# Side-chain swaps in a minibinder against the ribonuclease P protein

The target was the ribonuclease P protein component from Gammaproteobacteria.

Target sequence: MKKFPNEFGRSRKMTEGDDFKSTIIKGDRQNFSNFSLYSYPNYIGRARLGISVSRKVSKKAVIRNQLKRIVRETFRTRAGRLQAVDCFFKFRPTKYVPNRLLIKQELIESFSKLENTKPSRGY

Starting binder sequence: NSLQEMIYRPFLPEVEGLPPGEVERAERLLREIERVYYAIKSFYEKNKGRMSPAERARYERLLDKFERLIDVADIYADDASKVDHFQ

The predicted pose of the binder on its target:
Amino acid sequence: MKKFPNEFGRSRKMTEGDDFKSTIIKGDRQNFSNFSLYSYPNYIGRARLGISVSRKVSKKAVIRNQLKRIVRETFRTRAGRLQAVDCFFKFRPTKYVPNRLLIKQELIESFSKLENTKPSRGY
Amino acid sequence: NSLQEMIYRPFLPEVEGLPPGEVERAERLLREIERVYYAIKSFYEKNKGRMSPAERARYERLLDKFERLIDVADIYADDASKVDHFQ
């Protein structure tokens, strides 16, 4: 059996098209003030991450990329604890100015819940 | 002033630039959003805030479906190719 090298960038990417649409429509949903996390089992065999940051959150690409980087960094440190699940983070505008610390706290909480998702599948 | 203006307006210009298959898919999505919106509105009017636990659960499932469809539509409005995939 081939052991995949730790090329986590390519092997952990969701493909374009319907993959994230299916995750959003069919997946489990966690709601936070800054984003929703959608999660759905996959056939890839490892955790994958997708991110969308609406232009309604910020018209400045620098800000949107900053948010994406925070999510990628958090996933990078936690992906090994996850089952074969696609995780899609959908950021949306909030009533308040985005707070980087709150977003980081919400991300940590969201991943912690995902790490403990076996009971929901075990029914 | 409406669900259509909130969702369709930022979405429609990009829809006209899409391949024919993507246009049809986007239009189907928008029709489904509209259908779910009116189902929610009708359900609320029928019950006027007095809901049994079962009716409340059904209402919440409709709201959840609506919010998911809105998130998908928002991605199309932002150009799905800009969705960041993970490393």
């Amino acid at each position: 059996m081939k052991k995949f090298p730790n090329e986590f960038g390519r092997s952990r990417k969701m493909t374009e098209g319907d993959d994230f649409k299916s995750t959003i429509i069919k997946g489990d949903r966690q709601n936070f003030s800054n984003f929703s996390l959608y999660s759905y089992p996959n056939y890839i065999g490892r955790a994958r991450l997708g991110i969308s940051v609406s232009r309604k959150v910020s018209k400045k690409a620098v800000i949107r990329n900053q948010l994406k980087r925070i999510v990628r960094e958090t996933f990078r440190t936690r992906a090994g604890r996850l089952q074969a699940v696609d995780c899609f983070f959908k950021f949306r505008p909030t009533k308040y100015v985005p707070n980087r610390l709150l977003i980081k706290q919400e991300l940590i909480e969201s991943f912690s819940k995902l790490e403990n998702t076996k009971p929901s599948r075990g029914y | 002033n409406s669900l259509q203006e909130m969702i369709y307006r930022p979405f429609l210009p990009e829809v006209e630039g899409l391949p024919p298959g993507e246009v049809e898919r986007a239009e189907r999505l928008l029709r489904e959003i509209e259908r779910v919106y009116y189902a929610i509105k009708s359900f609320y009017e029928k019950n006027k805030g007095r809901m049994s636990p079962a009716e409340r659960a059904r209402y919440e499932r409709l709201l959840d479906k609506f919010e998911r469809l809105i998130d998908v539509a928002d991605i199309y409005a932002d150009d799905a190719s800009k969705v960041d995939h993970f490393q």

All structures and outcomes below were predicted by computation, and none was measured in the laboratory.

## 1. A39R + K82N

Binder A39, in helix 2, had no steady target contact. Binder K82, in the C-terminal loop, made a backbone hydrogen bond to target K68 but lay near the like-charged R55. The candidate came out ahead of the starting design in the prediction and became the parent for further swaps.

N82 paired backbone to backbone with target V53, packed against S54 and R64, and hydrogen-bonded to R64. Binder Y76 also gained contacts with target D18 and F20. Since R39 stayed off the target, placing a neutral amide in a basic patch probably explained the gain, although neither swap was tried alone.

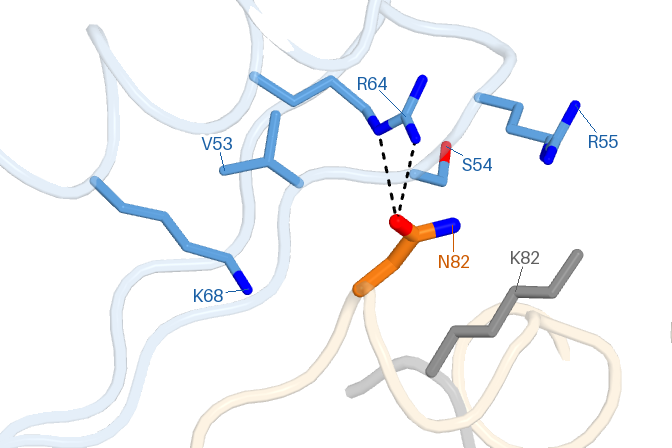
K82N near target V53, S54, R55, R64 and K68, with the old side chain gray, the new one orange and target residues blue. In every panel, a dashed line is a polar contact in that particular model; only those that persist from model to model count as bonds in the text.

## 2. E22R + D84E

Binder loop residue E22 rested against target M14, while D84 paired with the backbone of target I51 and formed salt bridges to K68 and R72. The prediction was essentially unchanged, and the parent was kept.

R22 lost the contact with target M14. E84 retained the backbone pairing and the bridge to target R72, so the longer acid appeared to be an adequate substitute.

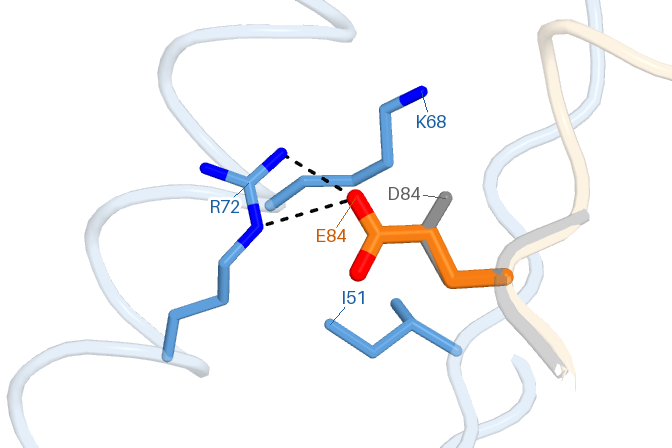
D84E with target I51, K68 and R72.

## 3. G17E + V72I + H85G

In the binder, G17 of helix 1 had no lasting contact, and V72 of helix 3 lay against target K21, I24 and I25. Binder loop residue H85 touched target E16, G17, D19 and F20. This candidate was level with the parent by the score and was set aside.

E17 found no partner, I72 kept valine's neighbors, and G85 only grazed target L49 and G50. The histidine's contacts seemed dispensable, unless another swap offset their loss.

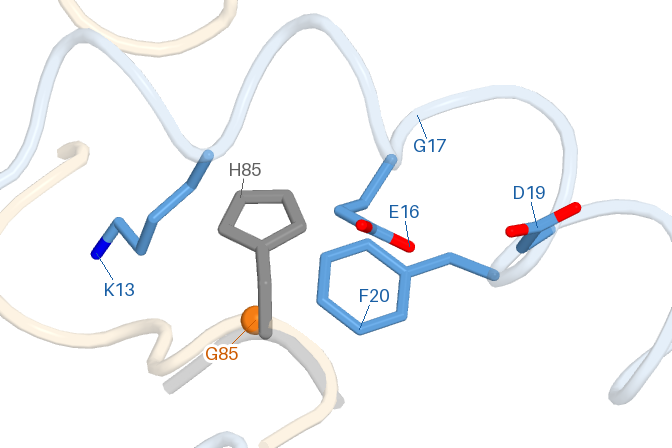
H85G beside target E16, G17, D19 and F20.

## 4. E67Q + D84L + F86G

Binder E67, in helix 3, formed a salt bridge with target R29, and binder D84 engaged target I51, K68 and R72. Near the binder's C-terminus, F86 sat in a target pocket that included F20, T23, L49, G50 and F88. The candidate was predicted to bind more weakly than the parent.

The binder shifted, and neither L84 nor G86 held a steady contact. Q67 touched target R29 and R92 without a salt bridge. Losing the aromatic ring or either acid could have been responsible.

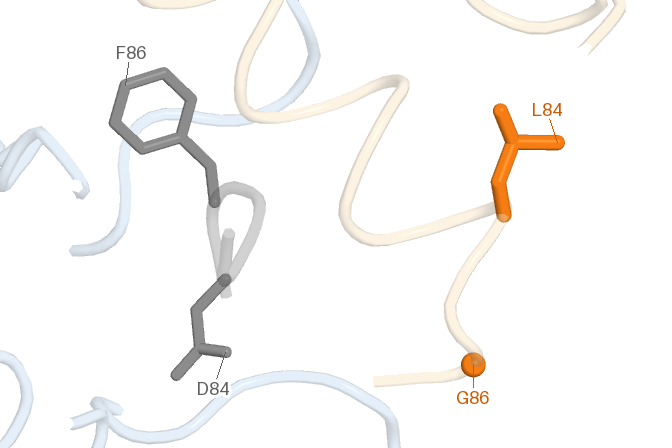
F86G and D84L, with the parent superimposed on the candidate's pose.

## 5. R25F + D74G

Both binder residues formed salt bridges, R25 from helix 2 to target D18 and D74 from helix 3 to target K56 and K90. Predicted binding stayed about the same, so the parent remained.

Neither F25 nor G74 maintained contact with the target. The bridges may have contributed little, as often happens when water competes for charged groups.

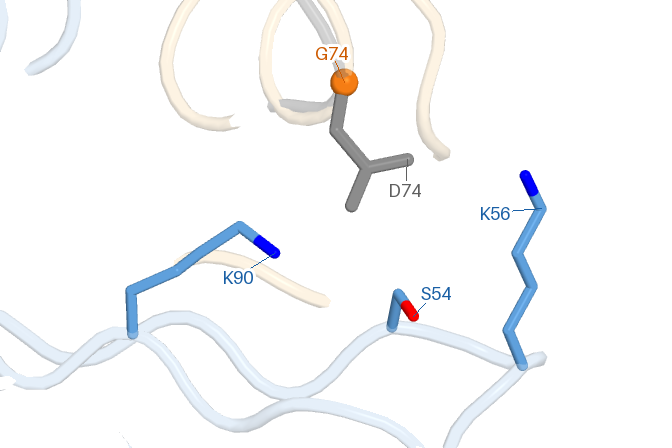
D74G with target S54, K56 and K90.

## 6. V15W + I75V + D78I

Binder V15, in helix 1, had no stable contact. Binder I75, in helix 3, packed against target F20, S52, F88 and K90, and D78 in the following loop touched target S54. By the score, the candidate was far inferior to the parent.

W15 stayed off the target, V75 no longer reached target S52, and I78 still met target S54. Binder Y76 lost target D18 and F20. Looser hydrophobic packing, loss of an acid near basic residues, or crowding by tryptophan were all plausible, but these modest contact changes did not clearly explain so large a drop.

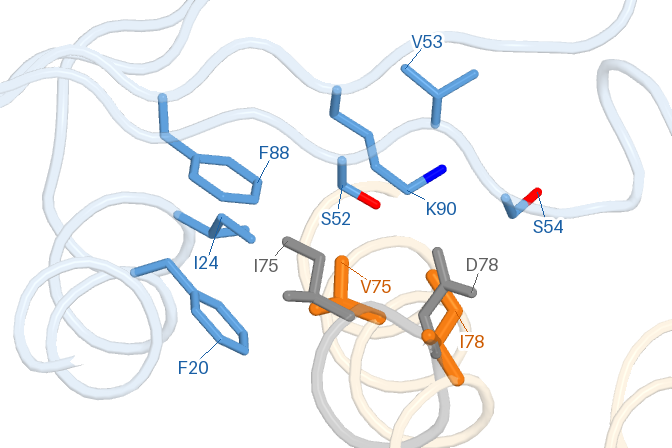
I75V and D78I among target F20, S52, S54, F88 and K90.

## 7. H85D + F86N

Binder H85 hydrogen-bonded to target E16 and D19, and binder F86 occupied the pocket by target F20 and F88. The candidate fell behind the parent in the prediction.

The pose moved, leaving D85 and N86 without stable partners. Because candidate 3 had tolerated losing the histidine, the likelier causes were a small polar residue in place of the ring or a new acid near target E16 and D19.

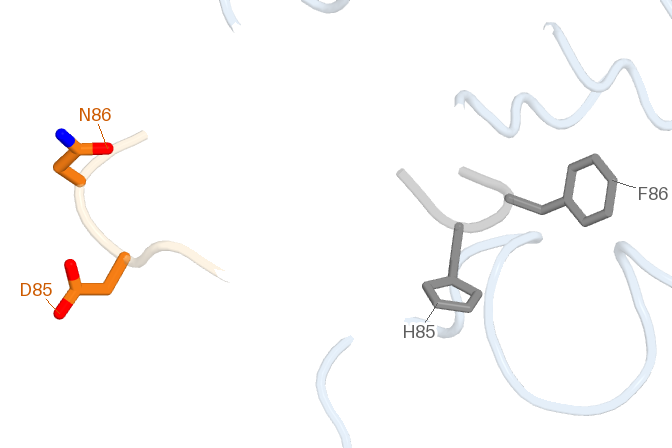
F86N and H85D, with the parent overlaid on the candidate's pose.

## 8. P13A + V15A

Neither P13 nor V15, both in binder helix 1, touched the target consistently. The candidate roughly tied with the parent by the score and was not retained.

The alanines also stayed clear of the target. Binder R68, Y76 and H85 lost hydrogen bonds to target I25, D18 and D19, respectively, which suggested that those bonds mattered little.

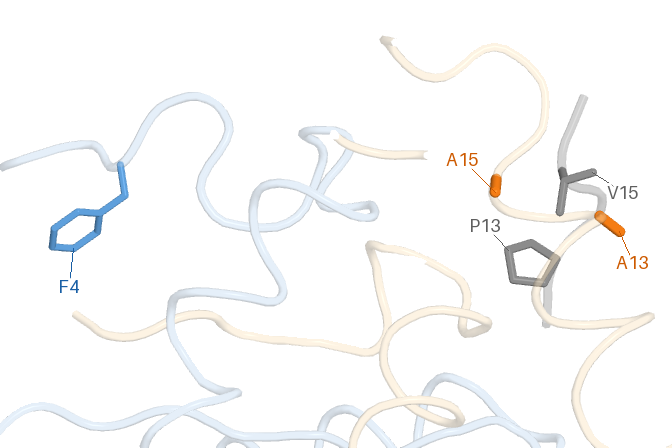
P13A and V15A with target F4.

## 9. E16L + A80L + H85G

Binder E16, in helix 1, and A80, in the C-terminal loop, lacked steady contacts, whereas binder H85 lay against target E16, G17, D19 and F20. The candidate was predicted to bind far more tightly and became the new parent.

L16 packed against target K21 and made a backbone hydrogen bond to it, L80 met target M14, and G85 skimmed target L49 and G50. Binder L18 and Y76 also engaged target K21, and binder L12 reached target I25. Drawing helix 1 into the interface probably helped, since leucine can lie along the hydrocarbon stem of lysine. No swap was isolated, although H85G had brought no gain as part of candidate 3.

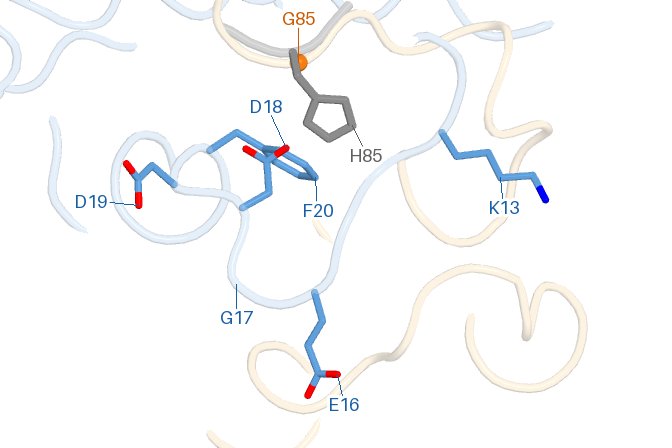
H85G near target K13 and the stretch from E16 to F20.

## 10. F11L + V72I

Binder F11, in helix 1, made no persistent contact, and binder V72 lay on target K21, I24 and I25. The prediction showed no real difference, and the parent stood.

L11 remained outside the interface, and I72 touched the same residues as valine. As in candidate 3, the extra carbon seemed to fit without adding anything useful.

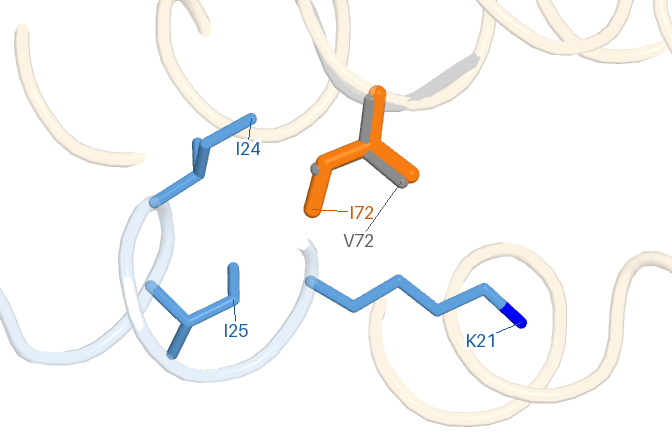
V72I against target K21, I24 and I25.

## 11. D78E + Q87A

Binder D78 touched target S54 and hydrogen-bonded to the R55 backbone. The binder's last residue, Q87, bonded through its main chain to target R46 and L49. The candidate was comparable to the parent by the score and was not carried forward.

E78 added a hydrogen bond to target S54, while binder S81 lost one to target K68. A87 kept the main-chain bonds, which presumably did not need the glutamine side chain.

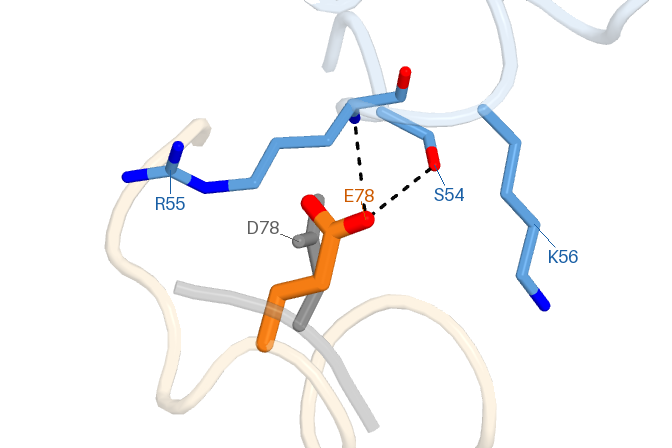
D78E beside target S54, R55 and K56.

## 12. D71N + L80V + F86K

Binder D71, in helix 3, hydrogen-bonded to target Y38 and lay against K90. Binder L80 touched target M14, and binder F86 filled its pocket. In the prediction, this candidate came out far behind the parent.

N71 kept the bond to target Y38, but V80 and K86 had no steady contacts. The pose shifted, and binder L12 and L16 let go of the target. A flexible, positive lysine probably suited the pocket poorly, especially beside target R48, though the other swaps may have contributed.

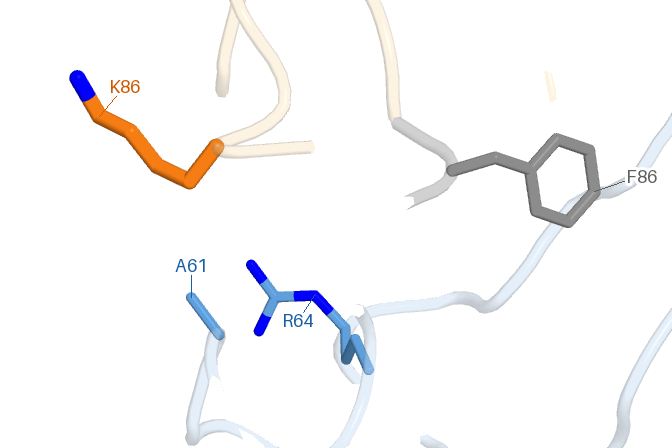
F86K near target A61 and R64, with the parent superimposed on the candidate's pose.

## 13. E67G + R68W + L80I

Binder E67 formed a salt bridge to target R29. Its helix 3 neighbor R68 hydrogen-bonded to the backbone of target I24 and G27 and packed against I24, I25, R29 and Y38. Binder L80 rested on target M14. Binding was predicted to be much weaker than for the parent.

In an altered pose, W68 kept the bond to target I24 but lost G27, G67 made only glancing contact, and I80 moved to target F20. Binder L16 and L18 left target K21. Tryptophan cannot reproduce arginine's array of hydrogen-bond donors, and glycine removes a charge while tending to loosen a helix, so either could have hurt.

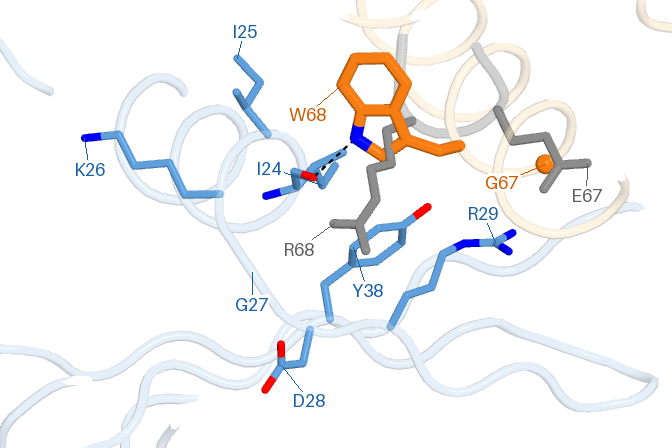
R68W and E67G with target I24, I25, G27, R29 and Y38.

## 14. L18N + P20K + F86V

In the loop after binder helix 1, L18 made a backbone hydrogen bond to target K21, and P20 touched target T15. Binder F86 sat in its pocket. The candidate proved greatly inferior to the parent by the score.

None of the new residues held a contact, and the binder moved, separating its L12 and L16 from the target. Valine was probably too small to replace the ring despite being hydrophobic, but the other two swaps could have shared the blame.

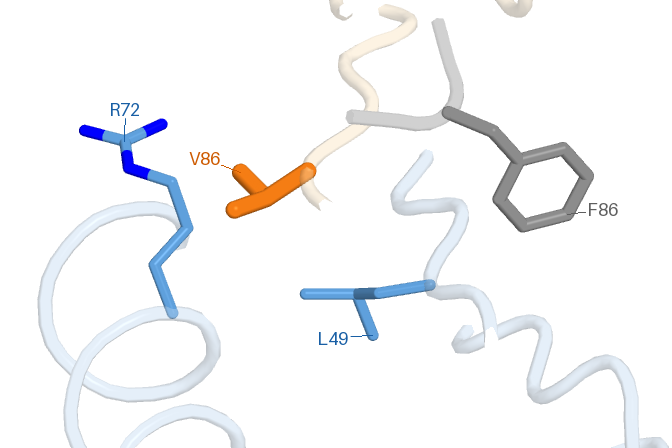
F86V near target L49 and R72, with the parent overlaid on the candidate's pose.

## 15. L80A + F86Y

Binder L80 packed against target M14, and binder F86 occupied the pocket bordered by target T23. Predicted binding was about equal to that of the parent, which was kept.

Y86 preserved most of the pocket contacts and hydrogen-bonded to target T23, consistent with a site that accepts either ring. A80 only brushed target M14. Unless tyrosine compensated, the leucine contributed little, which pointed indirectly to E16L as important in candidate 9.

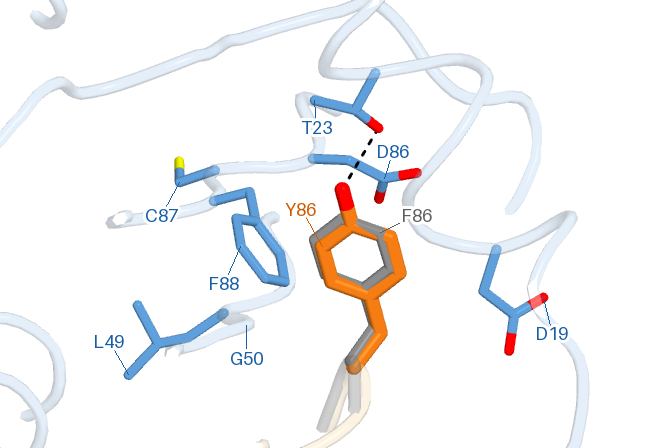
F86Y among target D19, T23, L49, G50 and F88.

## 16. V72I + L80A + F86Y

Binder V72 touched target K21, I24 and I25, while binder L80 and F86 contacted target M14 and the pocket, respectively. The candidate came out neither ahead nor behind in the prediction and was not adopted.

I72 kept valine's contacts, and A80 and Y86 behaved as in candidate 15. The two candidates differed only by V72I, so that swap appeared neutral in its own right.

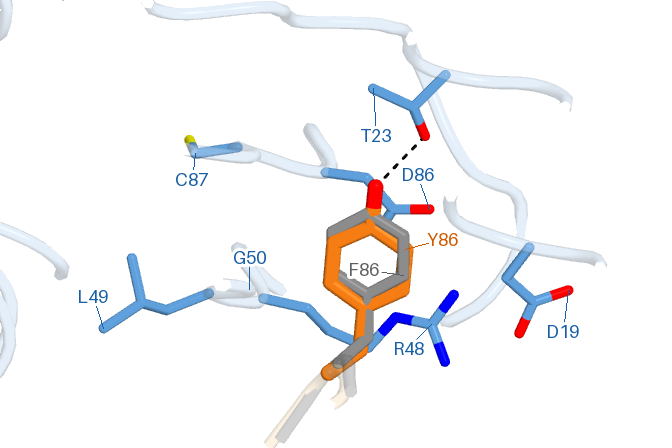
F86Y with target D19, T23, R48, L49 and G50.

## Final design and what the predictions favored

Candidate 9 was the best overall. It carried E16L + A39R + A80L + K82N + H85G, came out far ahead of the starting design in the prediction, and had a confidently modelled interface.

Final binder sequence: NSLQEMIYRPFLPEVLGLPPGEVERAERLLREIERVYYRIKSFYEKNKGRMSPAERARYERLLDKFERLIDVADIYADDLSNVDGFQ

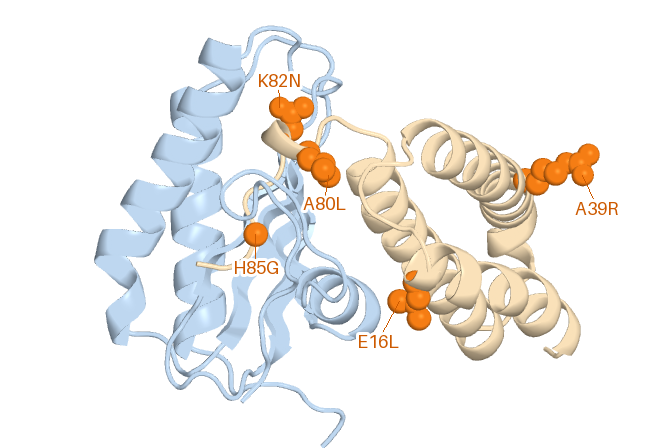
The final complex, with the target pale blue, the binder pale orange and side chains that differ from the start as orange spheres.

The predictions favored phenylalanine or tyrosine at binder position 86, in the pocket by target F20 and F88. Every candidate with glycine, asparagine, lysine or valine there shifted and fell behind, though each carried other swaps too. In the same loop, they favored neutral asparagine over lysine at 82, near target R55 and R64, and accepted either acid at 78 and 84.

In binder helix 3, the preferred designs kept an acid at 67 facing target R29, arginine at 68 for bonds to the target backbone, aspartate at 71 by target Y38, valine or isoleucine at 72, and isoleucine at 75. Leucine at binder position 16, against target K21, accompanied the largest predicted gain, whereas the side chains at binder positions 74, 80, 85 and 87 appeared to matter little. The predictions argued chiefly against removing the ring at 86 and, less certainly, against glycine at 67, tryptophan at 68, a smaller residue at 75, or hydrophobic replacements for the acids at 78 and 84.